Binder substitutions against a DUF951 domain-containing protein

The target is a DUF951 domain-containing protein from a Chloroflexota bacterium.

Target sequence: MPHESRKDRRRDLPKDRPKDREVVPFEVGDTVVLRKPHPCGSSEWKVYRIGADIGLLCSGCRRRVMLERPIVQRRMKSRTPVKS

Starting minibinder sequence: GGGQGNEDDPEDNRILLMMYKTFIFDQLKKLKKKGKKVKVYVKSIGIEVEKYNSLYKLIDKLVKKKKLKALKEINKQVRKLNQ

Structure prediction before any mutation:
């Protein structure tokens, strides 16, 4: 009777924790590489502000942008925390 | 997810389009302040522009039409002029 576990389909309702919804613990000073480069040619950014949006300072041209957290997390290739 | 690229995602493309518009306008402002000429040929749409106001209008139109490739072409040429 290997199908007893099918009665527990409620366990298939994951919390709002799929990996694409994981909260990244950004900190001011973090280095973030995004998948698509900034128009200046750099893909590397420094986090300068954390709030409702994430403030990113382009390492190539020092242009500042504010992006919603889900967008930053979706576009992020890597993050190097300011704290080692 | 089957490799659905952000080129097909209108919301992701809108942000990128606005980054290009903002950066190109900033670069054009610097060029104009330096008194430099602007001459841009956008190969993908067959348009050549030599006036700042025409280029601003073209860029706004390209953003509305979501022509990212054309914006990238303009960006590359404008960056080179500002070097």
């Amino acid at each position: 009777m290997p199908h007893e576990s099918r009665k527990d389909r409620r366990r298939d309702l994951p919390k709002d924790r799929p990996k694409d919804r994981e909260v990244v613990p950004f900190e001011v000073g973090d280095t973030v590489v995004l998948r698509k480069p900034h128009p200046c040619g750099s893909s590397e950014w420094k986090v300068y502000r954390i709030g409702a949006d994430i403030g990113l300072l382009c390492s190539g041209c020092r242009r500042r942008v504010m992006l919603e957290r889900p967008i930053v997390q979706r576009r992020m290739k890597s993050r190097t925390p300011v704290k080692s | 997810g089957g490799g659905q690229g952000n080129e097909d995602d209108p919301e992701d493309n809108r942000i990128l389009l606005m980054m290009y518009k903002t950066f190109i306008f900033d670069q054009l402002k610097k060029l104009k302040k330096k008194g430099k000429k602007v001459k841009v040929y956008v190969k993908s749409i067959g348009i050549e522009v030599e006036k700042y106001n025409s280029l601003y209008k073209l860029i706004d139109k390209l953003v509305k039409k979501k022509k990212l490739k054309a914006l990238k072409e303009i960006n590359k040429q404008v960056r080179k002029l500002n070097q």

All structures and binding outcomes here are computed, not measured.

1. The reference is the best design so far, initially the starting binder. Its Tyr20, in helix 1, rests against target Pro39. How is the Y20M variant predicted to bind by comparison? Result: More weakly. Met20 still meets Pro39, but the binder shifts position. Proline often pairs well with aromatic rings, and a flexible methionine may be a poor stand-in.

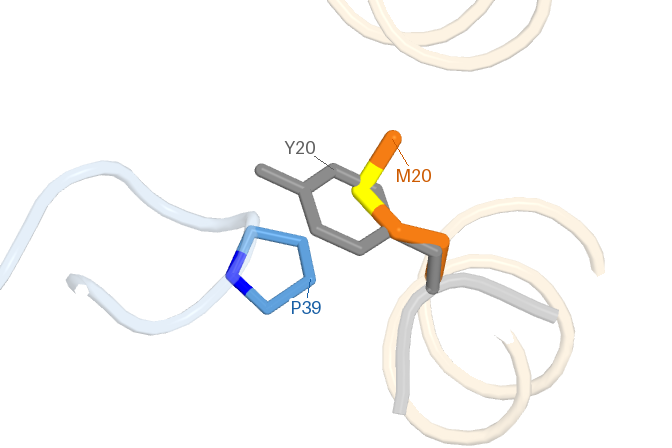
Y20M beside target Pro39, with the old side chain in gray, the new one in orange and target residues in blue. In every panel, a dashed line is a polar contact in that particular model; only those that persist from model to model count as bonds in the text.

2. Binder Val63, in helix 2, has no steady contact with the target. Does V63A do anything to predicted binding? Result: Not really, and the reference stays. Ala63 makes no lasting contact either, which probably explains the tolerance. Elsewhere, binder Asp12 switches its salt bridge from target Arg74 to Arg75.

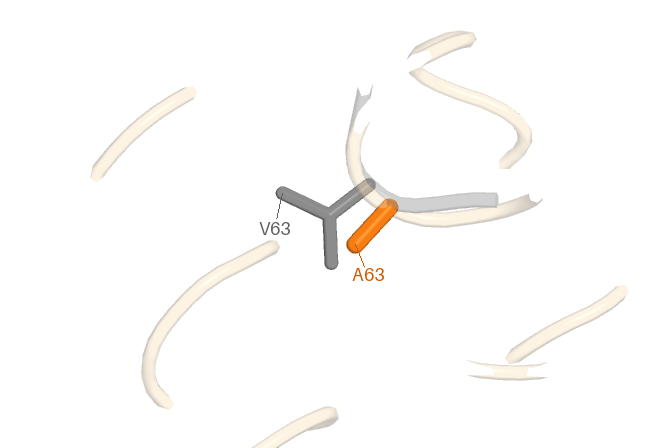
V63A, with no target residue near enough to be drawn.

3. Binder Tyr20 touches target Pro39, while Phe23, a turn further along helix 1, lies against the target's His38, Pro39 and Cys40. Is Y20I with F23W predicted to improve on the reference? Result: No, it is a large step backward. The binder cannot be placed reliably, so its contacts are unknown. Losing the ring at 20, enlarging the one at 23, or both could spoil the fit against this loop.

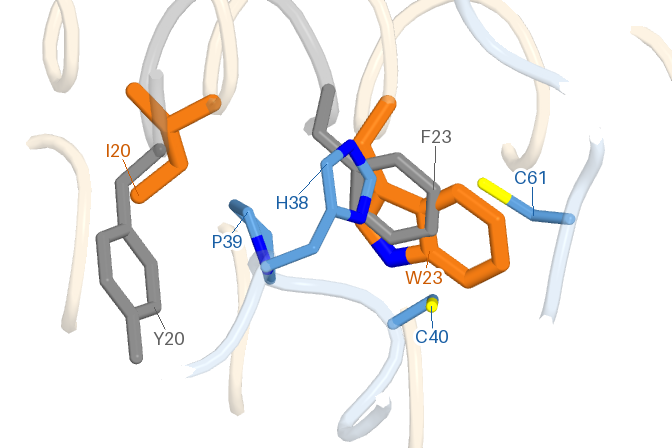
Y20I and F23W near target His38, Pro39, Cys40 and Cys61.

4. Binder Asn13, in helix 1, has no steady target contact. Asn75, in helix 3, touches target Pro39 and hydrogen-bonds to its backbone. Should N13Q with N75D be avoided? Result: Yes, predicted binding drops sharply, and no dependable placement emerges. Aspartate lacks the amide that lets asparagine donate a hydrogen bond to a backbone carbonyl. That is a plausible cause, although N13Q may contribute.

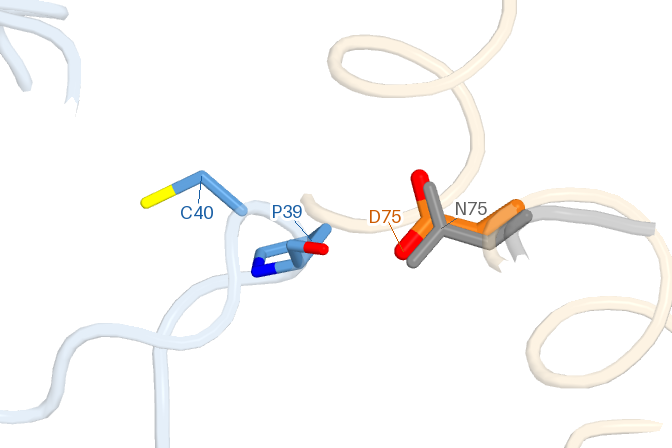
N75D near target Pro39 and Cys40, with the variant laid onto the earlier design's pose.

5. Binder Asp8, in a loop, has no steady target contact. Arg79, in helix 3, touches target Cys40 and hydrogen-bonds to its backbone. With D8E and R79M, would the binder be expected to hold on more firmly? Result: Yes, and this variant becomes the reference. Glu8 forms a salt bridge with target Lys36, Met79 lies against Cys40 without the hydrogen bond, and binder Phe23 now reaches target Cys61. Glutamate's extra reach and methionine's nonpolar chain could each help, but their effects cannot be separated.

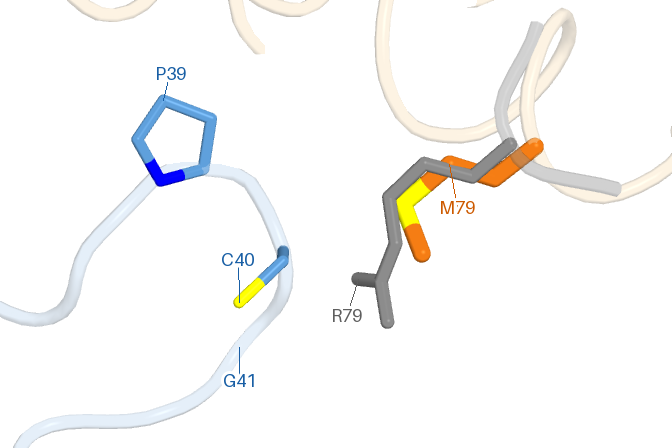
R79M near target Pro39, Cys40 and Gly41.

6. Binder Ile15, in helix 1, contacts target Leu67 and Ile71, and Phe23 sits against the target's His38, Pro39, Cys40 and Cys61. How is the variant with I15L and F23L predicted to bind? Result: Far more weakly than the reference, with its position on the target uncertain. Both substitutions remain hydrophobic, so shape probably matters. Leucine lacks phenylalanine's broad, flat face, though either change could be responsible.

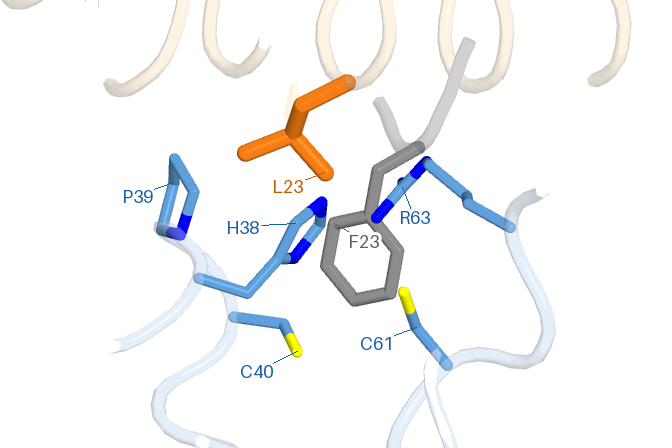
F23L near target His38, Pro39, Cys40, Cys61 and Arg63.

7. Binder Glu8 pairs with target Lys36, and Phe23 covers the patch around target Pro39 and Cys40. Do E8W and F23V together affect predicted binding? Result: Yes, they weaken it greatly, leaving no trustworthy model of the complex. Tryptophan cannot form the salt bridge, and valine is probably too short to cover the patch.

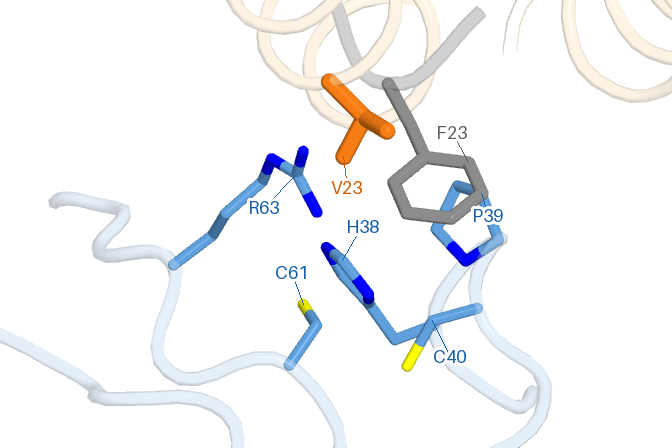
F23V near target His38, Pro39, Cys40, Cys61 and Arg63.

8. Binder Val38 lies in a loop and makes no lasting target contact. Is V38L predicted to be an improvement? Result: No, it is roughly equal, and the reference is retained. Leu38 also stays clear of the target, so its extra carbon presumably has nothing to add.

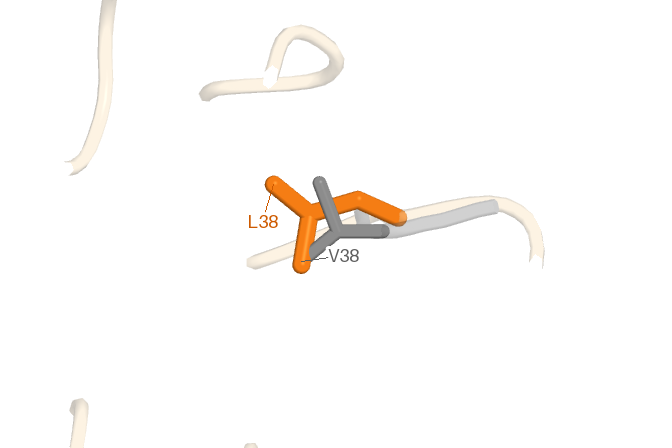
V38L, with the old binder laid onto the new pose and no target residue near enough to be drawn.

9. Binder Gly3, in the opening loop, has no steady target contact, while Met79 leans on target Cys40. Should G3Y with M79S be avoided? Result: Yes, predicted binding drops. Neither new residue keeps in touch with the target. Serine is probably too short to reach Cys40, although an effect of Tyr3 cannot be excluded.

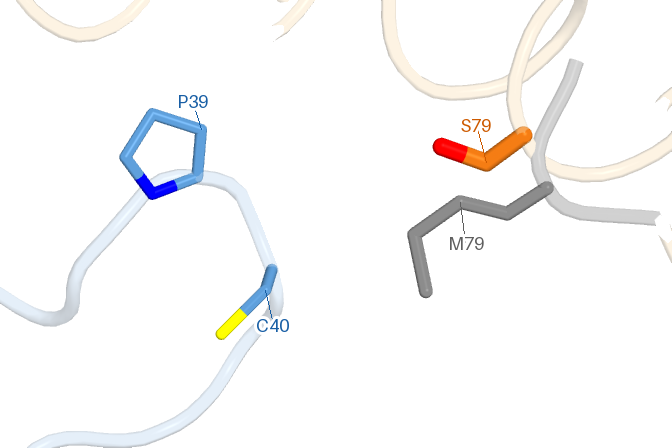
M79S near target Pro39 and Cys40.

10. Binder Tyr20 lies against target Pro39. With Y20V, would the modelled grip be firmer? Result: No, it is much less firm. Val20 still touches Pro39, so the contact alone does not explain the loss. Since methionine also falls short here, the broad tyrosine side chain seems to matter, and valine is additionally a poor helix former.

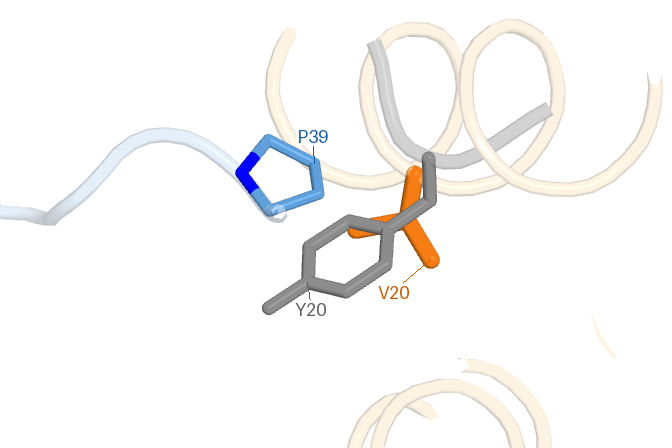
Y20V beside target Pro39.

11. Binder Met79 contacts target Cys40. How is the M79F variant predicted to bind? Result: More weakly than the reference. Phe79 loses steady contact with the target. Being hydrophobic is apparently not enough here, and a long, flexible chain may reach Cys40 where a rigid ring cannot.

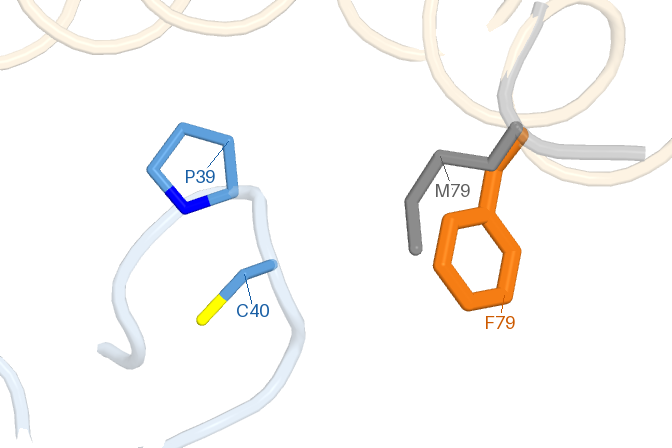
M79F near target Pro39 and Cys40.

12. Binder Ile15 sits against target Leu67 and Ile71. Does I15A change predicted binding? Result: Not really, and the reference stays. Ala15 only grazes those residues. Meanwhile binder Met19 gains contact with target His38, and binder Phe23 loses target Cys61. Isoleucine's bulk seems to add little, or small adjustments nearby make up for its removal.

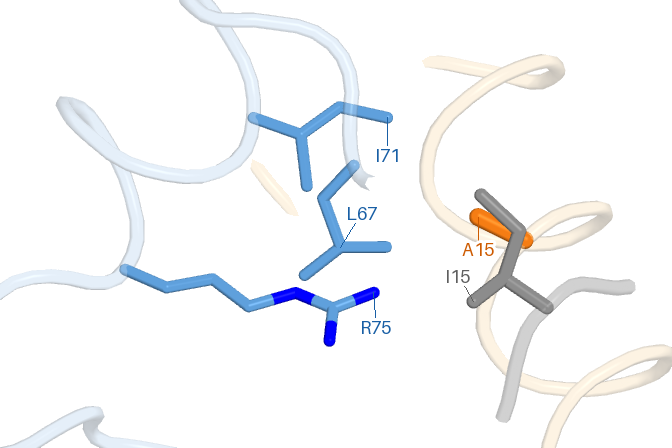
I15A near target Leu67, Ile71 and Arg75.

13. Binder Ile15 touches target Leu67 and Ile71, and binder Asn75 hydrogen-bonds to the backbone of target Pro39. Is I15W with N75Y predicted to be an improvement? Result: No, it is a major step backward, and the binder's placement becomes unreliable. Either large ring could crowd the interface, and tyrosine is unlikely to reproduce the short amide's hydrogen bond.

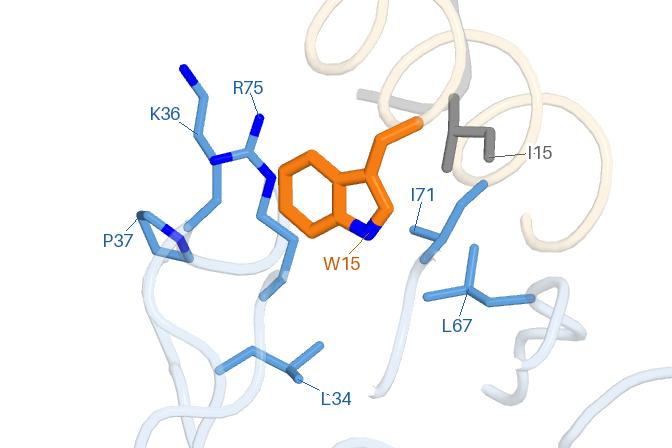
I15W near target Leu34, Lys36, Pro37, Leu67, Ile71 and Arg75.

14. In helix 1, binder Glu11 just brushes target Ile71, while Ile15 contacts target Leu67 and Ile71. Should E11W with I15F be avoided? Result: Yes, predicted binding falls. Trp11 settles against Ile71, and Phe15 keeps only Leu67. Both target residues still have hydrophobic partners, so the contacts offer no clear explanation. The added bulk may simply fit less well.

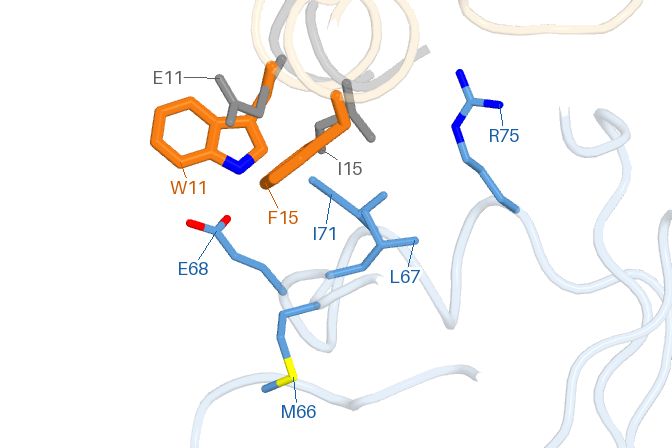
E11W and I15F near target Met66, Leu67, Glu68, Ile71 and Arg75.

15. Binder Met19, in helix 1, contacts the target's Pro39, Val65 and Leu67, and its neighbor Tyr20 also touches Pro39. With M19Y and Y20M, would the binder be expected to hold more firmly? Result: No, far less firmly, and no convincing placement is found. Y20M is already unfavorable alone in the starting design. A rigid tyrosine at 19 may add to the damage by crowding a space that methionine can bend into.

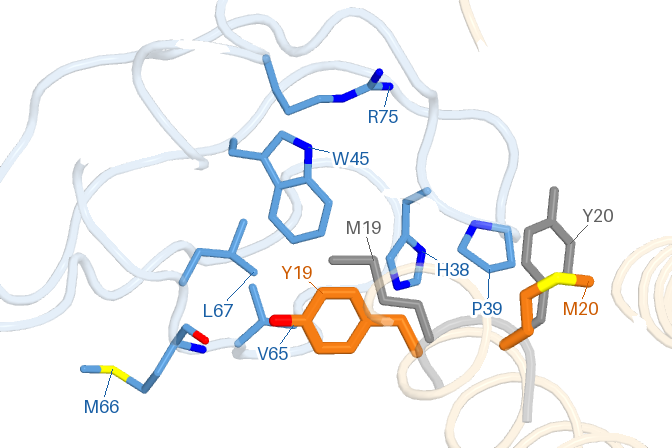
M19Y and Y20M near target His38, Pro39, Trp45, Val65, Met66, Leu67 and Arg75.

16. Binder Asp12, in helix 1, makes only glancing contact with target Arg75, and Met19 touches the target's Pro39, Val65 and Leu67. How is the variant with D12F and M19I predicted to bind? Result: More tightly, and it becomes the reference. Phe12 lies against target Ile71 and Arg75, while Ile19 keeps Pro39 and Val65 but loses Leu67. Binder Ile15 lets go of Ile71, and binder Asp9 and Glu11 gain salt bridges with target Arg75 and Arg74, respectively. An aromatic ring suits both isoleucine and the long arginine side chain, but this pair alone cannot show which substitution helps.

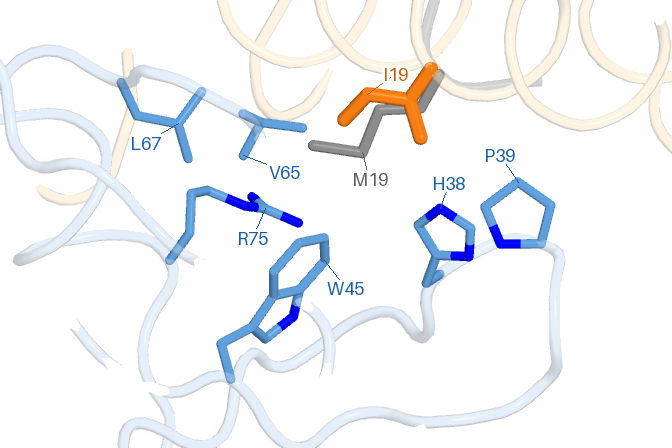
M19I near target His38, Pro39, Trp45, Val65, Leu67 and Arg75.

17. Binder Asp9, in the loop before helix 1, forms salt bridges with target Arg74 and Arg75. Phe23 contacts the target's His38, Pro39, Cys40 and Cys61. Do D9E and F23Y together affect predicted binding? Result: Yes, they weaken it greatly. Glu9 pairs only with Arg75, and binder Glu11 also loses its bridge to Arg74. Tyr23 keeps the same neighbors as phenylalanine. The cost may come from the lost charge pairs, from a hydroxyl in a snug site, or from both.

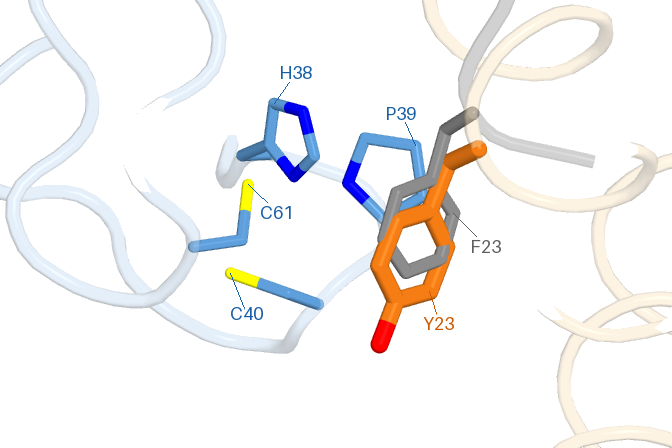
F23Y near target His38, Pro39, Cys40 and Cys61.

18. Binder Ile19 touches target Pro39 and Val65. Is I19M, which restores the original residue, predicted to be an improvement? Result: Yes, and it becomes the reference. Met19 keeps those contacts and also reaches target Trp45, probably because it is longer and unbranched. This design differs from variant 5 only by D12F, so the gain in variant 16 can now be credited to Phe12.

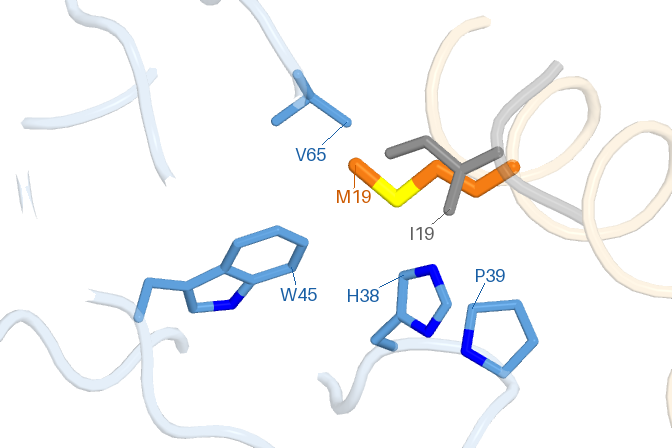
I19M near target His38, Pro39, Trp45 and Val65.

19. Binder Glu11 touches target Ile71 and pairs with Arg74, though it also sits near the target's like-charged Glu68. Binder Met79 rests on target Cys40. Should E11H with M79W be avoided? Result: Yes, predicted binding drops steeply. His11 keeps Ile71 but loses the salt bridge, and Trp79 has no steady contact. The binder shifts, and its Phe12 picks up target Ile71. Any relief from repulsion by Glu68 seems outweighed by the losses, and tryptophan misses Cys40 just as phenylalanine does.

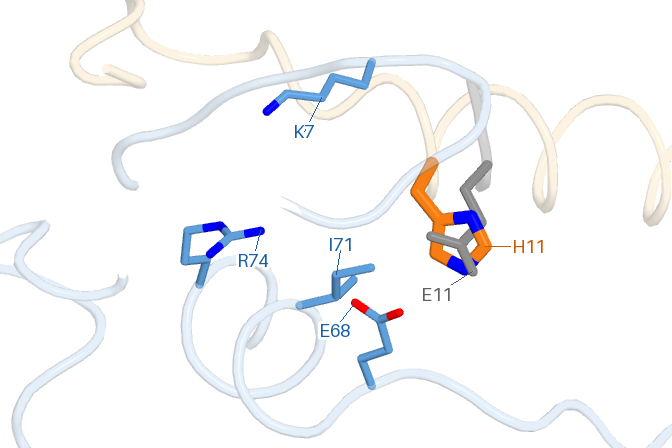
E11H near target Lys7, Glu68, Ile71 and Arg74.

The best design overall is variant 18, which carries D8E, D12F and R79M. It is predicted to bind far better than the starting design, with a confidently modelled interface.

Final sequence: GGGQGNEEDPEFNRILLMMYKTFIFDQLKKLKKKGKKVKVYVKSIGIEVEKYNSLYKLIDKLVKKKKLKALKEINKQVMKLNQ

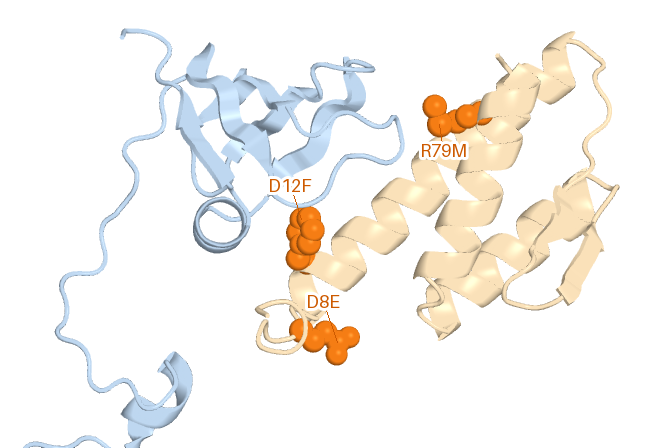
The whole final complex, with the target in pale blue, the binder in pale orange and side chains that differ from the start as orange spheres.

The predictions favor a binder that closely covers the target's loop from His38 to Cys40. Binder Tyr20 supplies a broad ring against Pro39, and Phe23 lies across the loop and Cys61. Flexible methionines suit position 19, against target Pro39, Trp45 and Val65, and position 79, against Cys40. Binder Asn75 supplies an amide for the Pro39 backbone. Every variant altering Phe23 or Asn75 fares much worse, though always with a second substitution present.

Around the target's arginines, the predictions favor an aromatic ring at binder position 12, against Arg75, with acidic residues nearby. Binder Asp9 pairs with target Arg74 and Arg75, and Glu11 with Arg74. Further along, binder Asp26 pairs with target Arg63 and Thr22 touches it, although neither is varied. Glu8's bridge to target Lys36 is absent from the final model, so its value is uncertain.

The predictions argue against methionine or valine at binder position 20, isoleucine at 19 and aromatic rings at 79. With less certainty, they also disfavor serine at 79 and bulky rings at 11, 15 and 19. Position 15 tolerates alanine, and conservative changes away from the interface, at 38 and 63, make little predicted difference.